The starting design is an antibody Fv directed at a toxin from Roseobacteraceae. Every structure is modelled, and every rise, fall or tie described here is a computational estimate rather than a measurement.

Target: MSRVTFSPAAAADMDAIWDYTVNEWGADQADRYTDDIRDVCISLARGEKRGRIVDVREGYLKHAVGRHLVFFRSTDTGIEVIRILHQSMDVGRHL

Starting design: VH: EVQLVESGGGLVKPGGSLKLSCAASGFTFSSSYMSWVRQTPEKRLELVAHIRDDGGTAYYPDTVKGRFTISRDNAKNTLYLQMSSLKSEDTAMYYCTRENPNMGPLDYWGQGTTLTVSS VL: DIVMTQSHKFMSTSVGDRVSITCKASQDIDQILAWYQQRPGQSPKLLIYSARYRNTGVPDRFTGSGSGTDFTFTISSVQAEDLAVYYCQQGNEDLKTFGGGTKLEIK

Computed backbone of the complex, before any changes:
Amino acid sequence: MSRVTFSPAAAADMDAIWDYTVNEWGADQADRYTDDIRDVCISLARGEKRGRIVDVREGYLKHAVGRHLVFFRSTDTGIEVIRILHQSMDVGRHL
Amino acid sequence: EVQLVESGGGLVKPGGSLKLSCAASGFTFSSSYMSWVRQTPEKRLELVAHIRDDGGTAYYPDTVKGRFTISRDNAKNTLYLQMSSLKSEDTAMYYCTRENPNMGPLDYWGQGTTLTVSS
Amino acid sequence: DIVMTQSHKFMSTSVGDRVSITCKASQDIDQILAWYQQRPGQSPKLLIYSARYRNTGVPDRFTGSGSGTDFTFTISSVQAEDLAVYYCQQGNEDLKTFGGGTKLEIK
């Protein structure tokens, strides 16, 4: 019922997080962390977690997972994930 | 095998200065966040300086802000802590630590170097 | 600053017993919490990250749980080598802060 879709940029963000994490911290951590990100996205799509408004983009919401932020919008069937950015990144330049 | 080796600790009078070093090996230093954590004689742990992987962003708690400066040399795999205006409450064991930037744990700690600030 | 509180400074236990150590954060830190073991004369050692995941090489008897502000670290069957001080630490921001530590003693 509830759907999670990833924009092309968000899919690339997930790949980059996995690549960095596997290379620097190992495969177990990479799997665990990317699973945590996906679980947050599923919870957002089900309404079990609620996002906060993103000031720089009307209609966008954000929610933290680890030291990353999931940027998304609501859809009729769930959410679309727009980006997954580290907290240190400039939101205006990347969103 | 990850190694973090601190050096430069010693006995300093109040108001004095001292620079700590941490030699790192066994991992990609330039991709890691690094921190200095001190342990007081009362066994309390405090992060006193944090630096991101590129050296461009540093963070300090109010207790040491303006007196301590963290820096890194990624070409030499070395982390530094410049301390000035030292106080007796700065007496502690100082640890060099590596941080996982995704989740925030300090997954490796050096053996520490001792700073004593006493008249 | 996020204040981390470990309400018990000391806990007595016996080999084979189950022991739980608690940690409370002054604000919601999601699950970005770590647990460390420090044996006498040694540096702290990471046991648990993300509140619930064991670090590499950490025995199954060590577990963690919790989310938000309330966290628990459990040793399911205490062994002699588990006598140490245990610290919690939040990693929810660049300024990491630690709990005051809980010393585990055998009676």

Residues are numbered sequentially along the heavy chain (HC), light chain (LC) and target. HC CDR-H3 lies against the target's helical residues Y20, T21, W25, Q29 and Y33 and reaches H86 on a strand. LC CDR-L2 meets target R32 and D36. Target R67, in a loop, forms salt bridges with HC E99 and LC D94, although the positive HC R52 and LC K96 are also close. This design is the first baseline, and each trial is compared with the best design up to that point.

Trial 1 makes the replacement LC D94E, lengthening the CDR-L3 acid that pairs with target R67. The variant ranks worse. The salt bridge survives, and HC R52 gains a hydrogen bond to the backbone of target S88, so the contacts do not explain the drop. The shorter aspartate may hold the same charge in place with less flexibility.

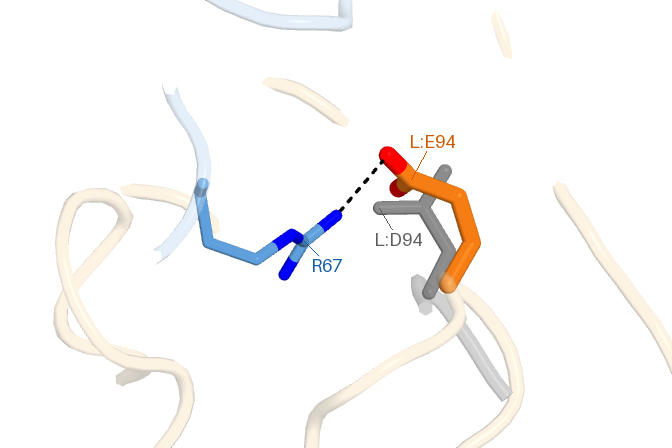
LC D94E beside target R67, with the old side chain in gray, the new one in orange and target residues in blue. Each close-up shows one of several predicted models, with close polar atoms joined by dashes; some don't hold up in repeat predictions, and the text doesn't count them.

Trial 2 tests LC N92E, at a CDR-L3 position that only grazes target R67 and Q87. Computed binding goes down. The glutamate stays just as peripheral and forms no salt bridge, so it may add a charge without finding a partner.

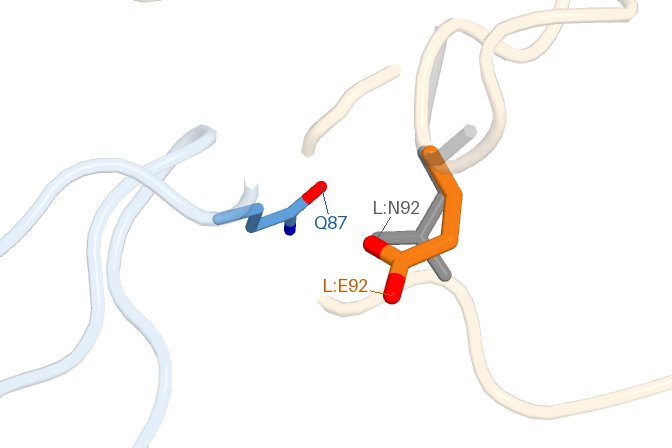
LC N92E near target Q87.

Trial 3 combines HC E99V/N102F/M103T in CDR-H3. E99 pairs with target R67, and M103 rests against target Q29 and Y33. N102 hydrogen-bonds to target T21, packs against target Y33, and uses its backbone to bond with both Y33 and R67. The result is a large predicted loss, and the complex cannot be modelled reliably. Removing a salt bridge and a polar anchor together could be responsible, but the trial does not separate the replacements.

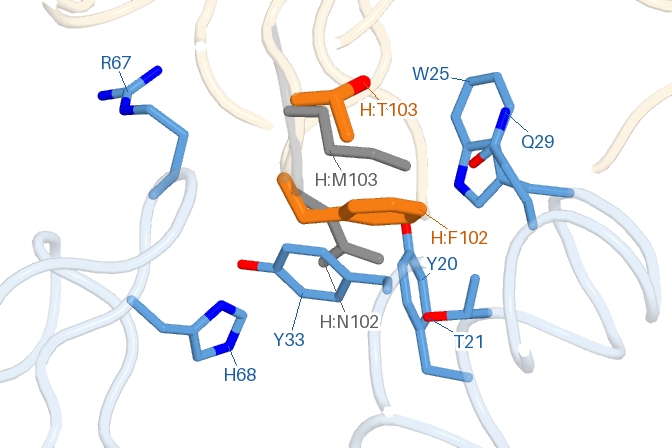
HC N102F/M103T laid onto the baseline pose, among target Y20, T21, W25, Q29, Y33, R67 and H68.

Trial 4 joins HC P101Y/N102Q with LC R54Y. HC P101 lies against target Y20 and W25 and makes a backbone hydrogen bond to H86. HC N102 holds target T21, Y33 and R67, while the backbone of LC R54 bonds to target R32. This variant is far inferior by the score. Its placement on the target is uncertain, so no new contacts can be assigned. Larger side chains may disturb the tip of CDR-H3, though the LC replacement could also contribute.

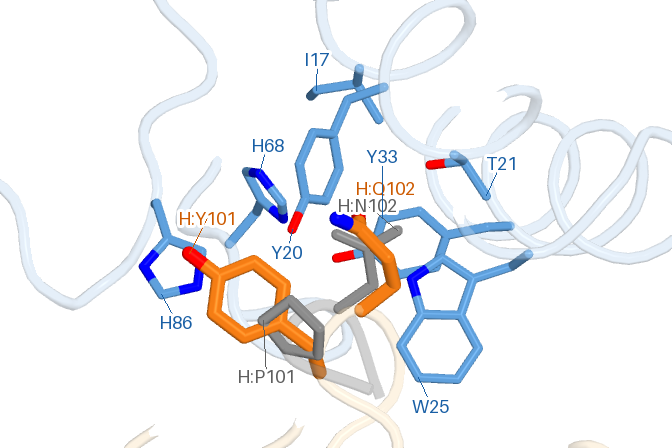
HC P101Y/N102Q with target I17, Y20, T21, W25, Y33, H68 and H86.

In trial 5, HC S31G removes the side chain of a CDR-H1 residue whose backbone hydrogen-bonds to target Y20. The design ranks worse. Glycine keeps that bond, so any cost is probably indirect, perhaps from a more flexible loop.

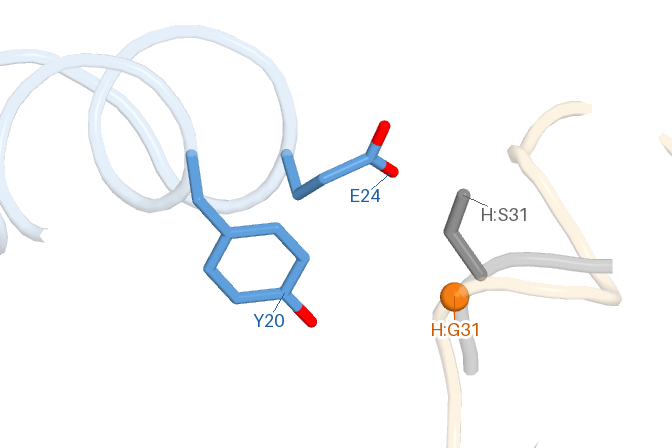
HC S31G near target Y20 and E24.

Trial 6 takes HC M103T alone, shortening the side chain that lies against target Q29 and Y33. Computed binding rises sharply, and the variant becomes the baseline. Threonine keeps the packing with Y33 and gives up Q29. A compact, uncharged, β-branched residue may fit here with less strain than a long, flexible methionine. The result also suggests that the loss in trial 3 came from the other replacements or from the combination.

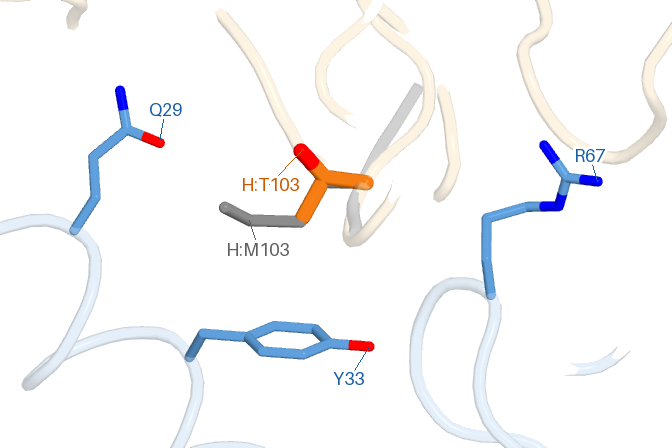
HC M103T with target Q29, Y33 and R67.

Trial 7 introduces HC P101R in place of the proline that sits against target Y20 and W25 and bonds through its backbone to H86. A large predicted loss follows. Arginine retains the Y20 and H86 contacts but not W25, and HC R98 and D107 lose their packing on W25 as well. The proline ring probably both fits this aromatic surface and shapes the loop so that its neighbors can reach it.

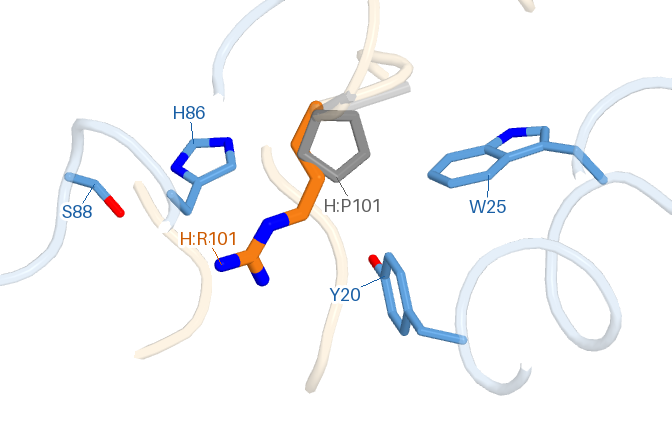
HC P101R with target Y20, W25, H86 and S88.

Trial 8 makes LC Y53R in CDR-L2, where the tyrosine packs against target R32 and D36 and hydrogen-bonds to D36. The variant ranks far worse. The new arginine forms a salt bridge with D36, but LC R52 loses its own, and the packing at position 53 and the backbone bond from LC R54 to target R32 disappear. A run of three arginines beside target R32 probably concentrates too much positive charge, where tyrosine offers a neutral ring and a hydroxyl.

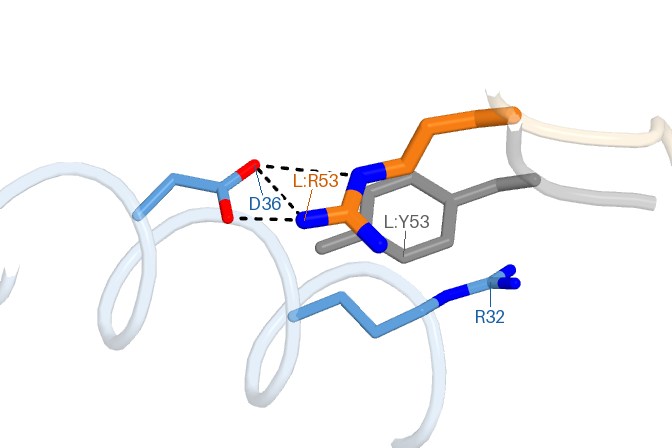
LC Y53R with target R32 and D36.

Trial 9 tests LC I32L, at the CDR-L1 residue resting on target G66. It is superior by the score and is carried forward. Leucine still covers G66. Elsewhere, HC R98 gains a hydrogen bond to the backbone of target E24, while LC G91 loses a backbone bond to target R67. This exchange does not clearly account for the gain, but leucine's later branch point may fit better against the backbone that glycine leaves exposed.

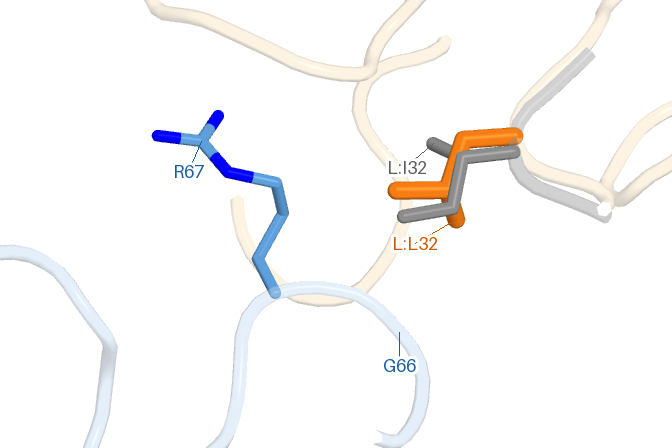
LC I32L beside target G66 and R67.

Trial 10 makes HC Y33R, replacing a CDR-H1 tyrosine that lies against target H86 and, in this baseline, hydrogen-bonds to S88. Computed binding falls steeply, and the model offers no dependable arrangement of the complex. Likely causes are the loss of the ring against H86 and the addition of positive charge near HC R52 and target R67.

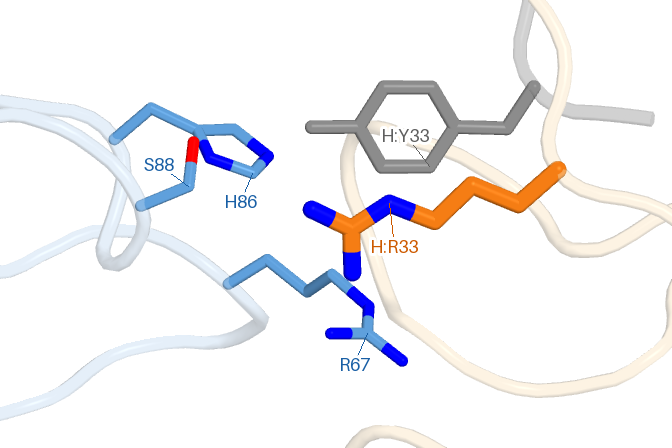
HC Y33R with target R67, H86 and S88.

Trial 11 examines HC R52Y in CDR-H2. The arginine packs against target S88 and bonds to its backbone, but sits near the like charge of target R67. The ranking is essentially unchanged, and the baseline stands. Tyrosine keeps the S88 packing and removes the charge opposition, but drops the hydrogen bond. Also lost are the HC Y33 packing on target H86, the HC R98 bond to the target E24 backbone and the HC E99 salt bridge to R67. These losses may offset any electrostatic relief.

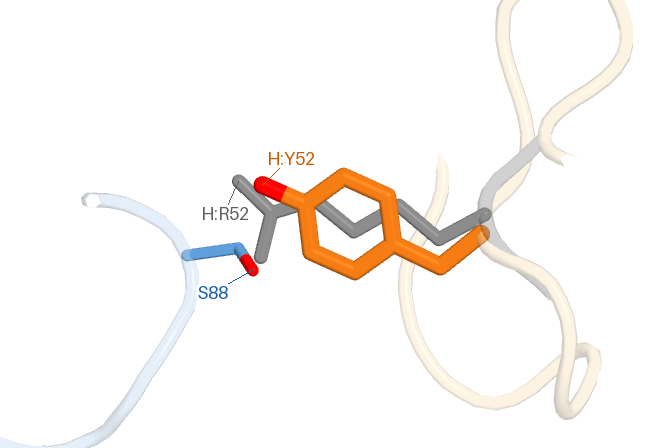
HC R52Y beside target S88.

In trial 12, HC T103D puts an acid in place of the threonine packed against target Y33. The outcome is a predicted loss. Aspartate leaves Y33 and only brushes target R67, and HC R98 loses its salt bridge and hydrogen bond to target E24. Taken with the methionine result, this suggests that small size is not enough: the side chain also needs some nonpolar surface for the ring.

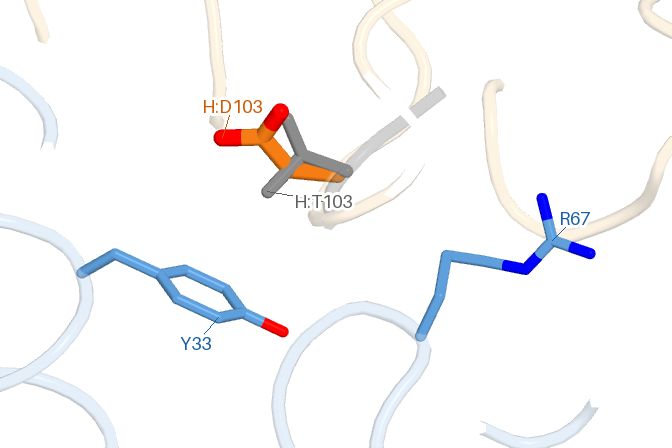
HC T103D with target Y33 and R67.

Trial 13 combines HC N102F with LC E93T/K96P. HC N102 supplies the hydrogen bond to target T21 and the contacts with Y33 and R67. In CDR-L3, E93 has only marginal contact with target R67, and K96 places a like charge near it. The design is far inferior by the score. Phenylalanine keeps the backbone bonds and packs against target I17, Y20, Y33, H68 and H86, but loses the T21 bond. LC T93 and G91 gain backbone bonds to R67, which P96 hardly reaches. Meanwhile, the bonds from HC Y33 to target S88 and from HC R98 to the target E24 backbone are lost. Extra contacts thus do not ensure a better ranking. The ring may crowd a site suited to asparagine, but the LC replacements could share the blame.

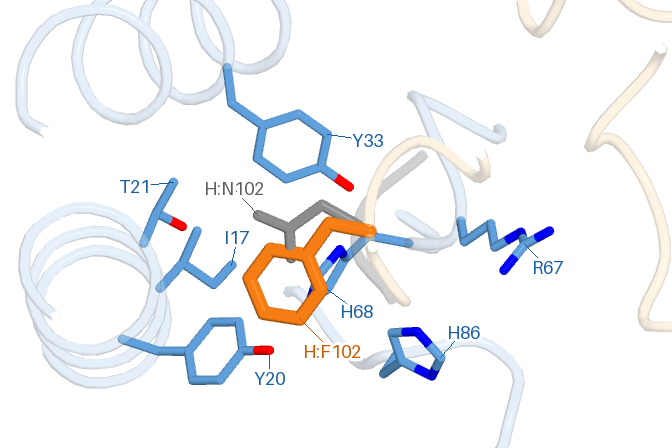
HC N102F among target I17, Y20, T21, Y33, R67, H68 and H86.

Trial 14 brings together HC Y33W/Y108P and LC Y49F. HC Y33 contacts target H86 and S88, whereas HC Y108 has no consistent target contact. The framework residue LC Y49 packs against target Q29 and hydrogen-bonds to R32. Computed binding goes up, and all three replacements enter the baseline. HC W33 packs against both H86 and S88, LC F49 retains Q29, and HC P108 stays off the target. The tyrosine hydrogen bonds are gone, as are the HC S31 bond to target Y20, the HC R98 salt bridge to E24 and the HC P101 packing on W25. The broader tryptophan ring may outweigh these losses, consistent with the poor result for arginine at that position, but no replacement can be credited individually.

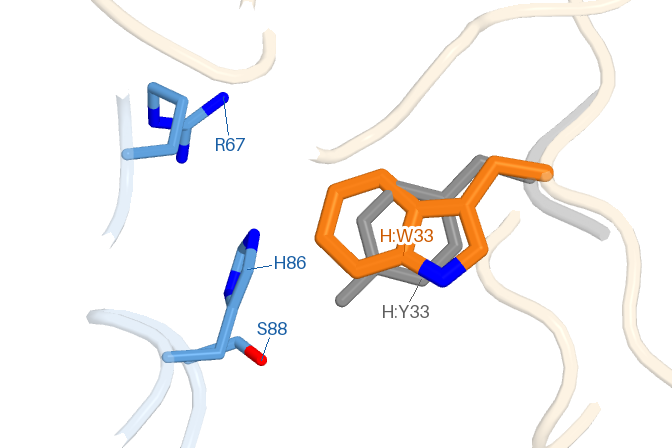
HC Y33W with target R67, H86 and S88.

Trial 15 tests HC D107P, at a CDR-H3 residue that now makes only slight contact with target W25. It ranks worse and is not kept. Proline packs against W25 and HC R98 regains its salt bridge to target E24, but LC R54 loses its backbone bond to target R32. The contacts leave the cause unclear, although a second proline beside HC P108 may overconstrain the base of the loop.

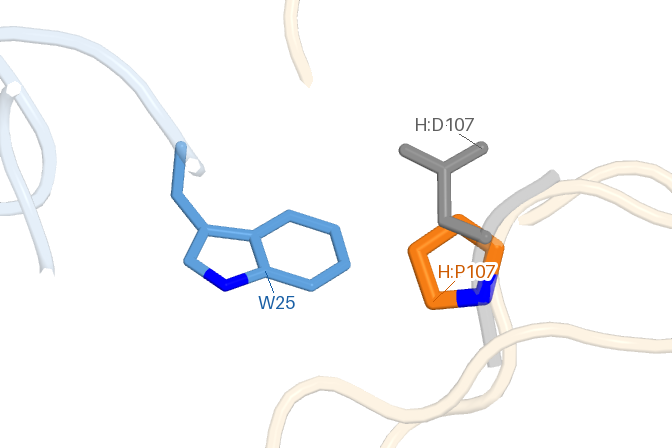
HC D107P beside target W25.

The best design is that of trial 14, carrying HC Y33W/M103T/Y108P and LC I32L/Y49F. It ranks far better than the start, and its interface is modelled with confidence.

Final design: VH: EVQLVESGGGLVKPGGSLKLSCAASGFTFSSSWMSWVRQTPEKRLELVAHIRDDGGTAYYPDTVKGRFTISRDNAKNTLYLQMSSLKSEDTAMYYCTRENPNTGPLDPWGQGTTLTVSS VL: DIVMTQSHKFMSTSVGDRVSITCKASQDIDQLLAWYQQRPGQSPKLLIFSARYRNTGVPDRFTGSGSGTDFTFTISSVQAEDLAVYYCQQGNEDLKTFGGGTKLEIK

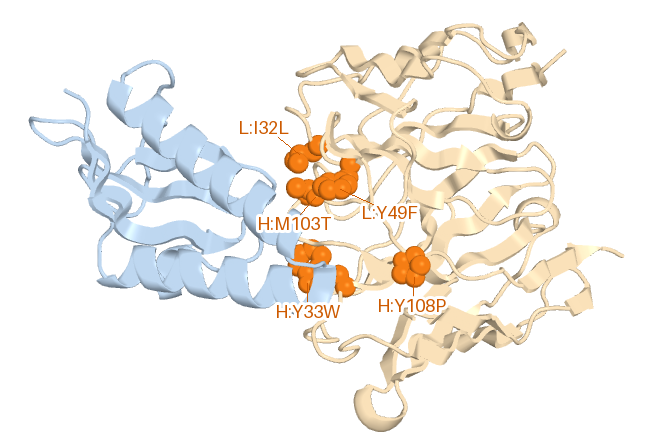
The final complex, with the target in pale blue, the binder in pale orange and side chains that differ from the start as orange spheres.

For this target, the predictions favor a CDR-H3 that fits closely against the aromatic helical surface. It has proline at HC 101 beside target Y20 and H86, and a compact, uncharged threonine at HC 103 against target Y33. HC R98 and N100 cover target W25. Asparagine at HC 102 bonds to target T21, and every variant replacing it ranks far worse, although each carries other changes too.

Around this core, the predictions favor an aromatic ring at HC 33 for target H86 and S88, leucine at LC 32 over target G66, and tyrosine at LC 53 against target R32 and D36, with LC R52 supplying the salt bridge. Target R67 is met by acids at HC 99 and LC 94, with aspartate preferred at the latter. Tyrosine is tolerated at HC 52, while phenylalanine at LC 49 and proline at HC 108 are supported only in combination with HC W33. The replacements to avoid are arginine at HC 33, HC 101 or LC 53, added acids at HC 103 or LC 92, glycine at HC 31 and proline at HC 107.